Biochemist: The target is a bacterial EthD domain-containing protein: MVKLTVLYNLPPDRDAEEFVRWRTTTHQEENAGMPGVIKTDFYIAVNEPDGTPPRYRYITEVWWETMEELRAAFYDPEVQAQLAKDGETFTDRLFLISEEIVTTDN

The starting antibody Fv, numbered sequentially along each chain, is: VH: QITLKESGPTLVKPTQTLTLTCTFSGFSLPTMPMADSWIRQPPGKALEWLALINLYGYNTNNPSLKSRLTVTKDTSKNQVVLTMTNMDPVDTATYYCARSETIFYFEYWGQGTLVTVSS VL: DIQMTQSPSSLSTSVGDRVTITCRASQGIDKWLAWYQQKPGKAPKLLIYEASRLQSGVASRFSGSGSGTDFTFTISSLQPEDVATYFCQQYDKFPTTFGQGTKLEIK

Structure prediction before any mutation:
Amino acid sequence: MVKLTVLYNLPPDRDAEEFVRWRTTTHQEENAGMPGVIKTDFYIAVNEPDGTPPRYRYITEVWWETMEELRAAFYDPEVQAQLAKDGETFTDRLFLISEEIVTTDN
Amino acid sequence: QITLKESGPTLVKPTQTLTLTCTFSGFSLPTMPMADSWIRQPPGKALEWLALINLYGYNTNNPSLKSRLTVTKDTSKNQVVLTMTNMDPVDTATYYCARSETIFYFEYWGQGTLVTVSS
Amino acid sequence: DIQMTQSPSSLSTSVGDRVTITCRASQGIDKWLAWYQQKPGKAPKLLIYEASRLQSGVASRFSGSGSGTDFTFTISSLQPEDVATYFCQQYDKFPTTFGQGTKLEIK
């Protein structure tokens, strides 16, 4: 399997509760509905025990069976245009594309 | 200082297939551009975006023309090719190729080629 | 498709005058609007992107404002070389669409 990982923060003036509501309902359904998606998860990173905040607060992960399917979905011109527009607003993002090398289910 | 130039036939008969080539020359910034597009302007009318191909080779066509359009690219030749099937006199226009570096507004344009569709 | 409506369709004014052209989108497009200048027989030239950002190498007398559905393009002091057709483009949603233009002439 292959996955796309997006690490990001909200701008300081954005309503976090409103974003999380939209992200966990409408946008989660949109991500899950992309062609070939096997699984998609959304995480909110937690502070260290001493209160130190994480470098990135939000994590989106999306899985496909093959790299070809991931690339067709992620590199679609409309998807890329939306990412570029988000980049004018959300400048603090990191994108990772990964191959699964080993996995263990307990 | 990148330049774009359209090439292809200037006269096409109805029902024929139009093939236009955009050739890029010069150089741009080290970053790869977002997309290359084909845009047409009928005489005295607004510009109409036809199609694009992005830096990853994925194409999107204007839905109003989607089945008539194919865009391909050959990075080794610095060329982007438009194929448009079943030409009609209403398709008479100046055809431009254009480049977007960031989002789909167009920083660079070719000088255009007038294509006349006539019996 | 998002329809772009420009006003006025043509304008005749004097060198040194302030010129204002408007563009209206049929639905909200946030700030994703560009303005172009097109001289007869030439390709369009990008002037403004993101509604208000001036493209590199474009004279500072050109400016833009607006968001949502209503946008304004301004030439602060008209120069003889500004005789052209000006038009807007929305690039919020595919297909990207263009206004029909405003022809600007000097009296």
């Amino acid at each position: 399997m292959v996955k796309l990982t997006v690490l990001y923060n909200l701008p300081p003036d954005r309503d976090a509760e409103e974003f999380v509501r939209w992200r966990t309902t409408t946008h989660q359904e949109e991500n899950a509905g992309m062609p070939g998606v096997i699984k998609t998860d959304f995480y909110i990173a937690v502070n260290e025990p001493d209160g130190t905040p994480p470098r990135y607060r939000y994590i989106t992960e999306v899985w496909w069976e093959t790299m070809e399917e991931l690339r067709a979905a992620f590199y679609d011109p409309e998807v890329q245009a939306q990412l570029a527009k988000d980049g004018e607003t959300f400048t603090d993002r990191l994108f990772l594309i990964s191959e699964e090398i080993v996995t263990t289910d307990n | 200082q990148i330049t774009l130039k359209e090439s292809g036939p200037t006269l096409v008969k109805p029902t024929q297939t139009l093939t236009l080539t955009c050739t890029f020359s010069g150089f741009s910034l080290p970053t790869m551009p977002m997309a290359d597009s084909w845009i047409r302007q009928p005489p005295g009318k607004a510009l109409e975006w036809l199609a694009l191909i992005n830096l990853y080779g994925y194409n999107t066509n204007n839905p109003s023309l989607k089945s008539r359009l194919t865009v391909t690219k050959d990075t080794s030749k610095n060329q982007v090719v438009l194929t448009m099937t079943n030409m009609d006199p209403v398709d008479t226009a100046t055809y431009y190729c254009a480049r977007s570096e960031t989002i789909f507004y167009f920083e660079y344009w070719g000088q255009g080629t007038l294509v006349t569709v006539s019996s | 498709d998002i329809q772009m409506t420009q006003s006025p369709s043509s304008l005749s004014t004097s060198v040194g005058d302030r010129v204002t052209i408007t563009c209206r989108a049929s639905q909200g497009i946030d700030k994703w609007l560009a303005w172009y200048q097109q001289k007869p027989g030439k390709a369009p030239k990008l002037l403004i992107y993101e509604a208000s950002r001036l493209q590199s190498g474009v004279a500072s007398r050109f400016s833009g404002s607006g968001s949502g559905t209503d946008f304004t393009f301004t030439i602060s002091s008209l120069q003889p070389e500004d005789v052209a057709t000006y038009f807007c483009q929305q690039y919020d949603k595919f297909p990207t669409t263009f206004g029909q233009g405003t022809k600007l002439e000097i009296k």

Structural biologist: Every structure and outcome here is predicted, not measured.

Biochemist: VL Glu50, in CDR-L2, sits near the like charge of target Glu88. Would E50D leave binding unaffected?

Structural biologist: No, predicted binding drops, so the start remains our reference. Shortening the side chain keeps its negative charge, but with no reliable pose, the cause of the drop is unclear.

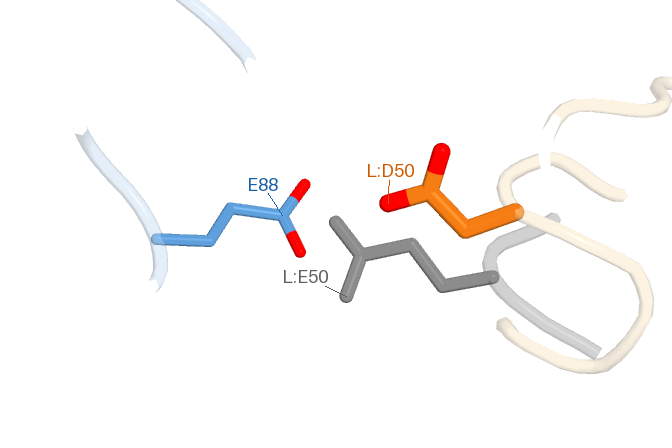
VL E50D near target Glu88, with the old side chain gray, the new one orange and the target blue. In every panel, a dashed line is a polar contact in that particular model; the text follows the consensus of the predictions, so the two can differ.

Biochemist: In CDR-H2, VH Asn54 hydrogen-bonds to the target's Tyr75 backbone and touches Pro77, while VH Tyr58 rests on target Ala72, Tyr75 and Pro77. Is the target bound less tightly after N54W with Y58I?

Structural biologist: Yes, far less tightly, by prediction, and the pose is uncertain. Losing the hydrogen bond or the broad tyrosine ring could be responsible.

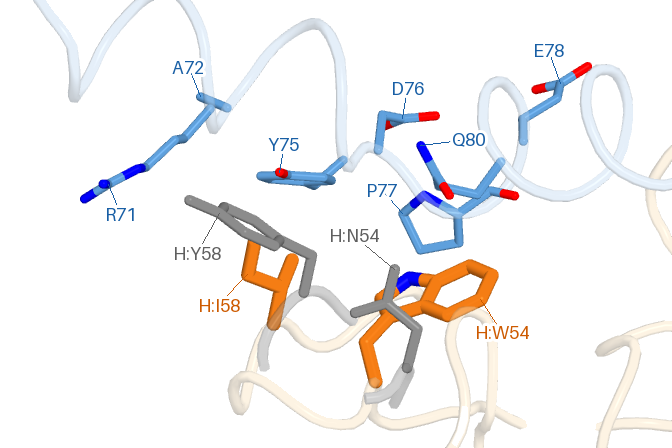
VH N54W and Y58I, overlaid on the reference pose, with target Ala72, Tyr75 and Pro77.

Biochemist: VH Tyr56, in the same loop, lies against target Tyr75 and Gln80. Is the Y56F candidate a better binder than the reference?

Structural biologist: No, it is predicted to be much poorer, with no dependable pose. Only the hydroxyl is removed, which suggests a polar role that the contacts don't reveal.

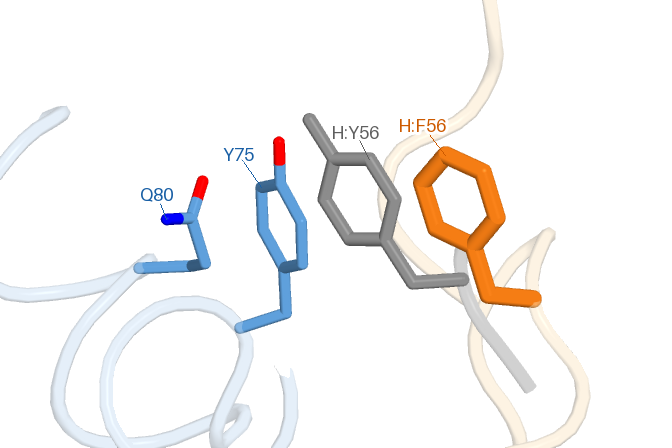
VH Y56F, overlaid on the reference pose, with target Tyr75 and Gln80.

Biochemist: VH Met34, in CDR-H1, touches target Gln80. Predict the effect of M34W on complex formation.

Structural biologist: It is predicted to be strongly disfavoured. The model cannot place this candidate reliably; perhaps a rigid indole is too bulky where flexible methionine fits.

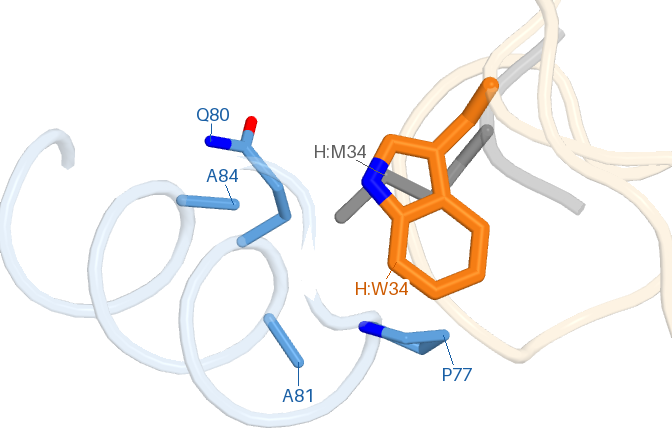
VH M34W with target Pro77, Gln80, Ala81 and Ala84.

Biochemist: VH Ile103, in CDR-H3, contacts target Ala84 and Lys85. Does I103Q strengthen, weaken or preserve binding?

Structural biologist: It weakens it greatly, by this prediction. No clear pose emerges, but a polar amide may be a poor partner for alanine's methyl group and lysine's hydrocarbon stem.

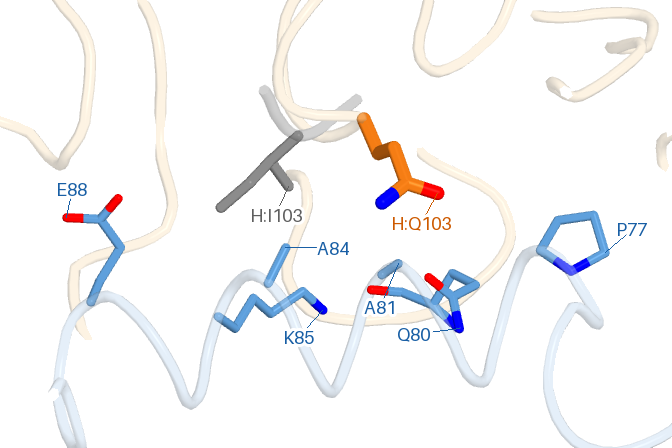
VH I103Q, overlaid on the reference pose, with target Ala81, Ala84 and Lys85.

Biochemist: Its neighbour, VH Phe104, sits against target Pro77 and Ala81. Should I worry about what F104L does to binding?

Structural biologist: No, it is expected to enhance it, and this candidate becomes the reference. VH Leu104 meets target Ala81, Ala84 and Lys85, while VH Ile103 moves from the latter two to target Pro77, Gln80 and Ala81. VH Tyr56 loses target Gln80. The smaller leucine probably lets the loop settle better along the helix.

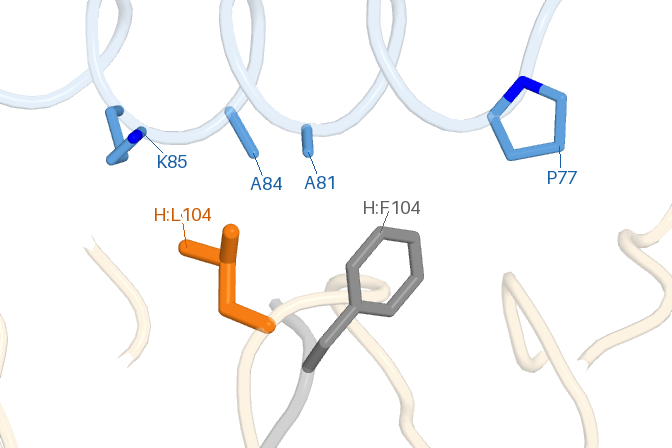
VH F104L with target Pro77, Ala81, Ala84 and Lys85.

Biochemist: VH Met34 now has no steady target contact, and VL Arg53, in CDR-L2, forms a salt bridge with target Glu88. Would VH M34I with VL R53S leave binding unaffected?

Structural biologist: No, predicted binding falls sharply, and the pose is unresolved. Serine cannot keep the salt bridge, and branched isoleucine might disturb CDR-H1, but their effects can't be separated.

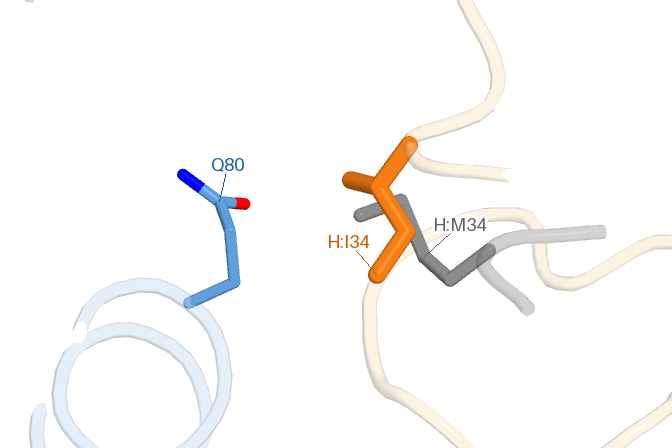
VH M34I with target Gln80.

Biochemist: VH Tyr58 now spans target Arg71, Ala72, Tyr75 and Pro77, and VL Phe94, in CDR-L3, touches target Glu78. Is binding looser after VH Y58W with VL F94G?

Structural biologist: Yes, much looser in the model, with no trustworthy pose. Tryptophan may fit the tyrosine's site badly, or glycine may leave a gap and slacken its loop.

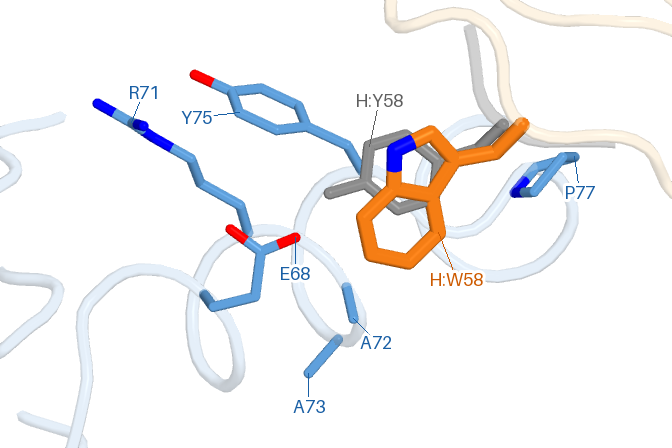
VH Y58W, overlaid on the reference pose, with target Arg71, Ala72, Tyr75 and Pro77.

Biochemist: VH Thr102, in CDR-H3, only grazes target Ala84. Does T102L make a better binder than the reference?

Structural biologist: No, a far poorer one is predicted, and its placement is uncertain. So slight a contact doesn't explain that; the small, polar threonine may support the loop's shape.

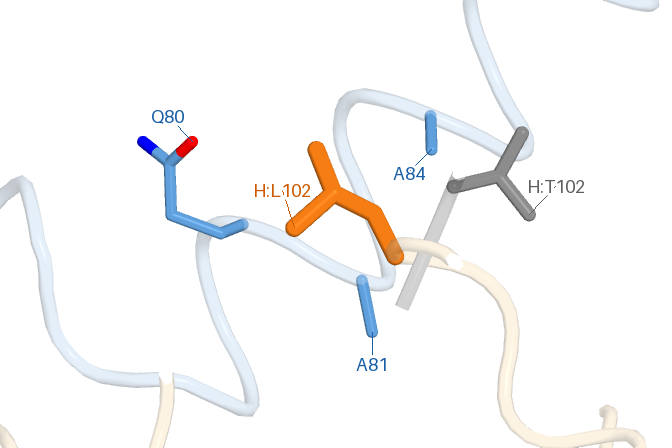
VH T102L with target Gln80, Ala81 and Ala84.

Biochemist: VH Ile103 covers target Pro77, Gln80 and Ala81, and VL Phe94 meets target Glu78. What do VH I103T and VL F94Y together do to complex formation?

Structural biologist: They are predicted to disfavour it. VH Thr103 hydrogen-bonds to the target's Ala81 backbone and touches Lys85, VL Tyr94 keeps target Glu78, and VH Asn54 gains target Pro77. However, VH Leu104 loses target Ala84 and Lys85. The new hydrogen bond apparently cannot repay the lost packing, though either substitution could contribute.

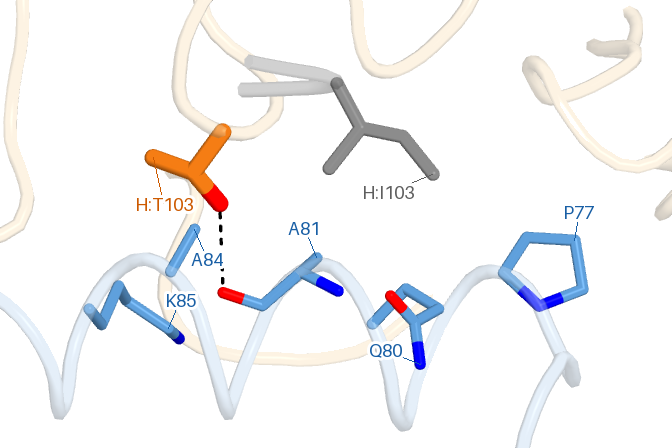
VH I103T with target Pro77, Gln80, Ala81 and Lys85.

Biochemist: In this reference, VL Glu50 touches the like-charged target Glu88. What is your estimate for E50D here: stronger, weaker or unchanged binding?

Structural biologist: Much weaker, as computed, again without a reliable pose. Glutamate's extra reach may provide useful packing, which aspartate would sacrifice while keeping the charge.

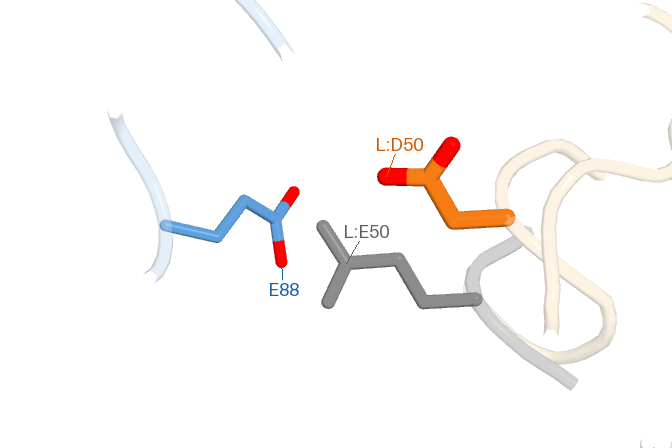
VL E50D with target Glu88.

Biochemist: VH Asn54 still bonds to the target's Tyr75 backbone, beside VH Tyr58 on target Arg71, Ala72, Tyr75 and Pro77. Should N54W with Y58M worry me?

Structural biologist: Yes, binding is predicted to worsen severely, and no convincing pose appears. Both candidates carrying N54W fare badly, but both also lose VH Tyr58, so neither position can take the blame alone.

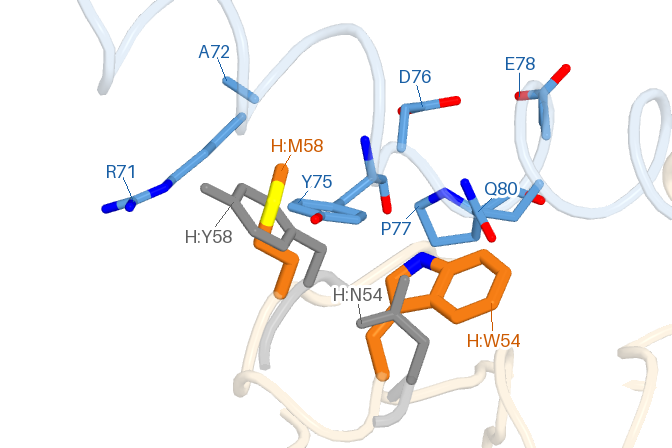
VH N54W and Y58M, overlaid on the reference pose, with target Arg71, Ala72, Tyr75 and Pro77.

Biochemist: Returning to VH Ile103, against target Pro77, Gln80 and Ala81, is it true that I103M leaves binding unchanged?

Structural biologist: No, modelled binding drops steeply, leaving the pose in doubt. Methionine is hydrophobic too, so alongside glutamine and threonine, this suggests the site prefers isoleucine's combination of branched shape and nonpolar surface.

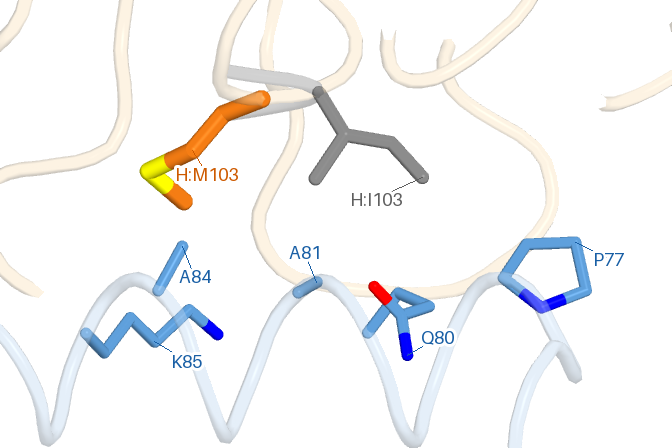
VH I103M with target Pro77, Gln80 and Ala81.

Biochemist: VL Thr96, in CDR-L3, makes no consistent contact with the target. Is the target held less tightly after T96W?

Structural biologist: No, far more tightly, the model predicts, making this the reference. VL Trp96 reaches target Ala81. In CDR-H1, VH Met32 gains target Phe74 and Phe95, and VH Pro33 gains target Ala84. The indole plausibly fills empty space over the small alanine and seats the whole Fv more snugly.

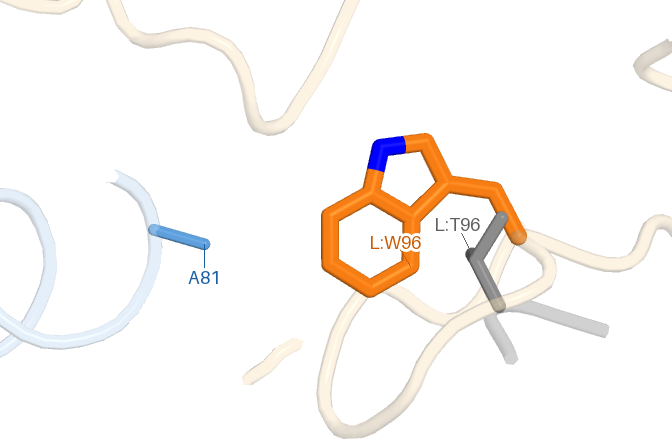
VL T96W with target Ala81.

Biochemist: In that loop, VL Tyr91 makes a backbone hydrogen bond to target Lys85, and VL Phe94 now contacts target Pro77, Glu78 and Ala81. Does Y91N with F94R give a better binder?

Structural biologist: No, it is expected to be far poorer. VL Asn91 keeps the bond, and VL Arg94 forms a salt bridge with target Glu78, but the phenylalanine's packing disappears. VH Met32 trades target Phe74 and Phe95 for Tyr75, and VH Pro33 loses target Ala84. A charge pair seems poor compensation for removing these aromatic rings, though their separate roles are unknown.

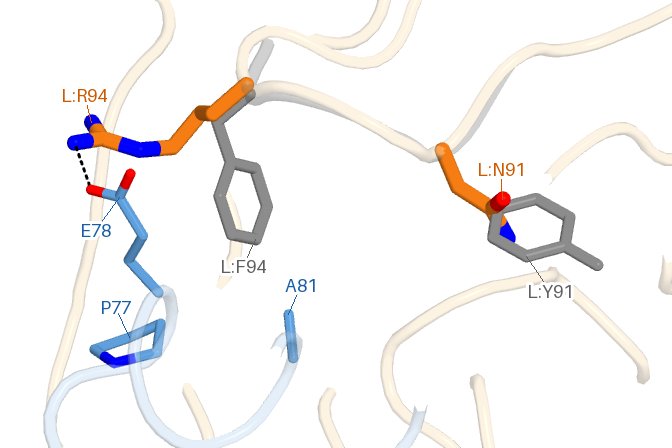
VL Y91N and F94R with target Pro77, Glu78 and Ala81.

Biochemist: VH Pro33 touches target Ala84, while VL Asp30, in CDR-L1, has no stable target contact. Predict how VH P33F with VL D30Y affects complex formation.

Structural biologist: It is predicted to be favoured, and both substitutions are kept. VH Phe33 lies across target Gln80, Leu83 and Ala84, whereas VL Tyr30 makes no lasting contact. Broader coverage of the helix is a plausible reason, but no candidate isolates either substitution.

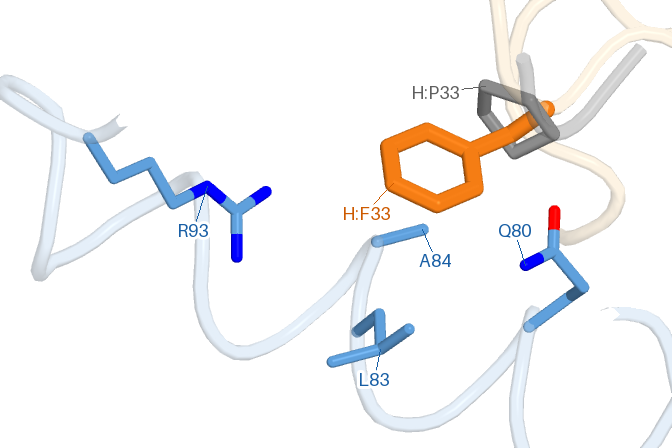
VH P33F with target Gln80, Leu83, Ala84 and Arg93.

Biochemist: Which candidate ranks highest overall?

Structural biologist: The one carrying VH P33F and F104L with VL D30Y and T96W, predicted to bind far better than the start: VH: QITLKESGPTLVKPTQTLTLTCTFSGFSLPTMFMADSWIRQPPGKALEWLALINLYGYNTNNPSLKSRLTVTKDTSKNQVVLTMTNMDPVDTATYYCARSETILYFEYWGQGTLVTVSS VL: DIQMTQSPSSLSTSVGDRVTITCRASQGIYKWLAWYQQKPGKAPKLLIYEASRLQSGVASRFSGSGSGTDFTFTISSLQPEDVATYFCQQYDKFPWTFGQGTKLEIK

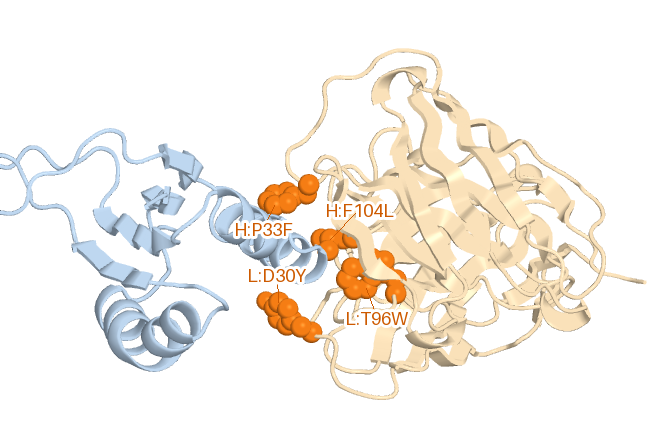
The final complex, with the target pale blue, the binder pale orange and side chains that differ from the start as orange spheres.

Biochemist: What does this target want from a binder?

Structural biologist: The predictions favour close, nonpolar packing on its helical surface around Pro77, Ala81 and Ala84. That means branched aliphatic side chains at VH 103 and 104, tryptophan at VL 96, and probably phenylalanines at VH 33 and VL 94. VH Met32 extends the cover to target Phe74 and Phe95, VH Tyr56 and Tyr58 meet target Tyr75, and VL Trp32 lies against target Lys85 and Glu88.

The favoured design also keeps polar anchors: VH Asn54 bonds to the target's Tyr75 backbone, and VL Tyr91 and Asp92 make backbone hydrogen bonds to target Lys85, with the aspartate adding a salt bridge.

The predictions argue against shortening VL Glu50, removing the VH Tyr56 hydroxyl, putting tryptophan at VH 34 or leucine at VH 102, and replacing VH Asn54 and Tyr58 together. They also discourage exchanging VH Ile103 for a more flexible or polar residue, or giving up fitted packing for a new hydrogen bond or salt bridge.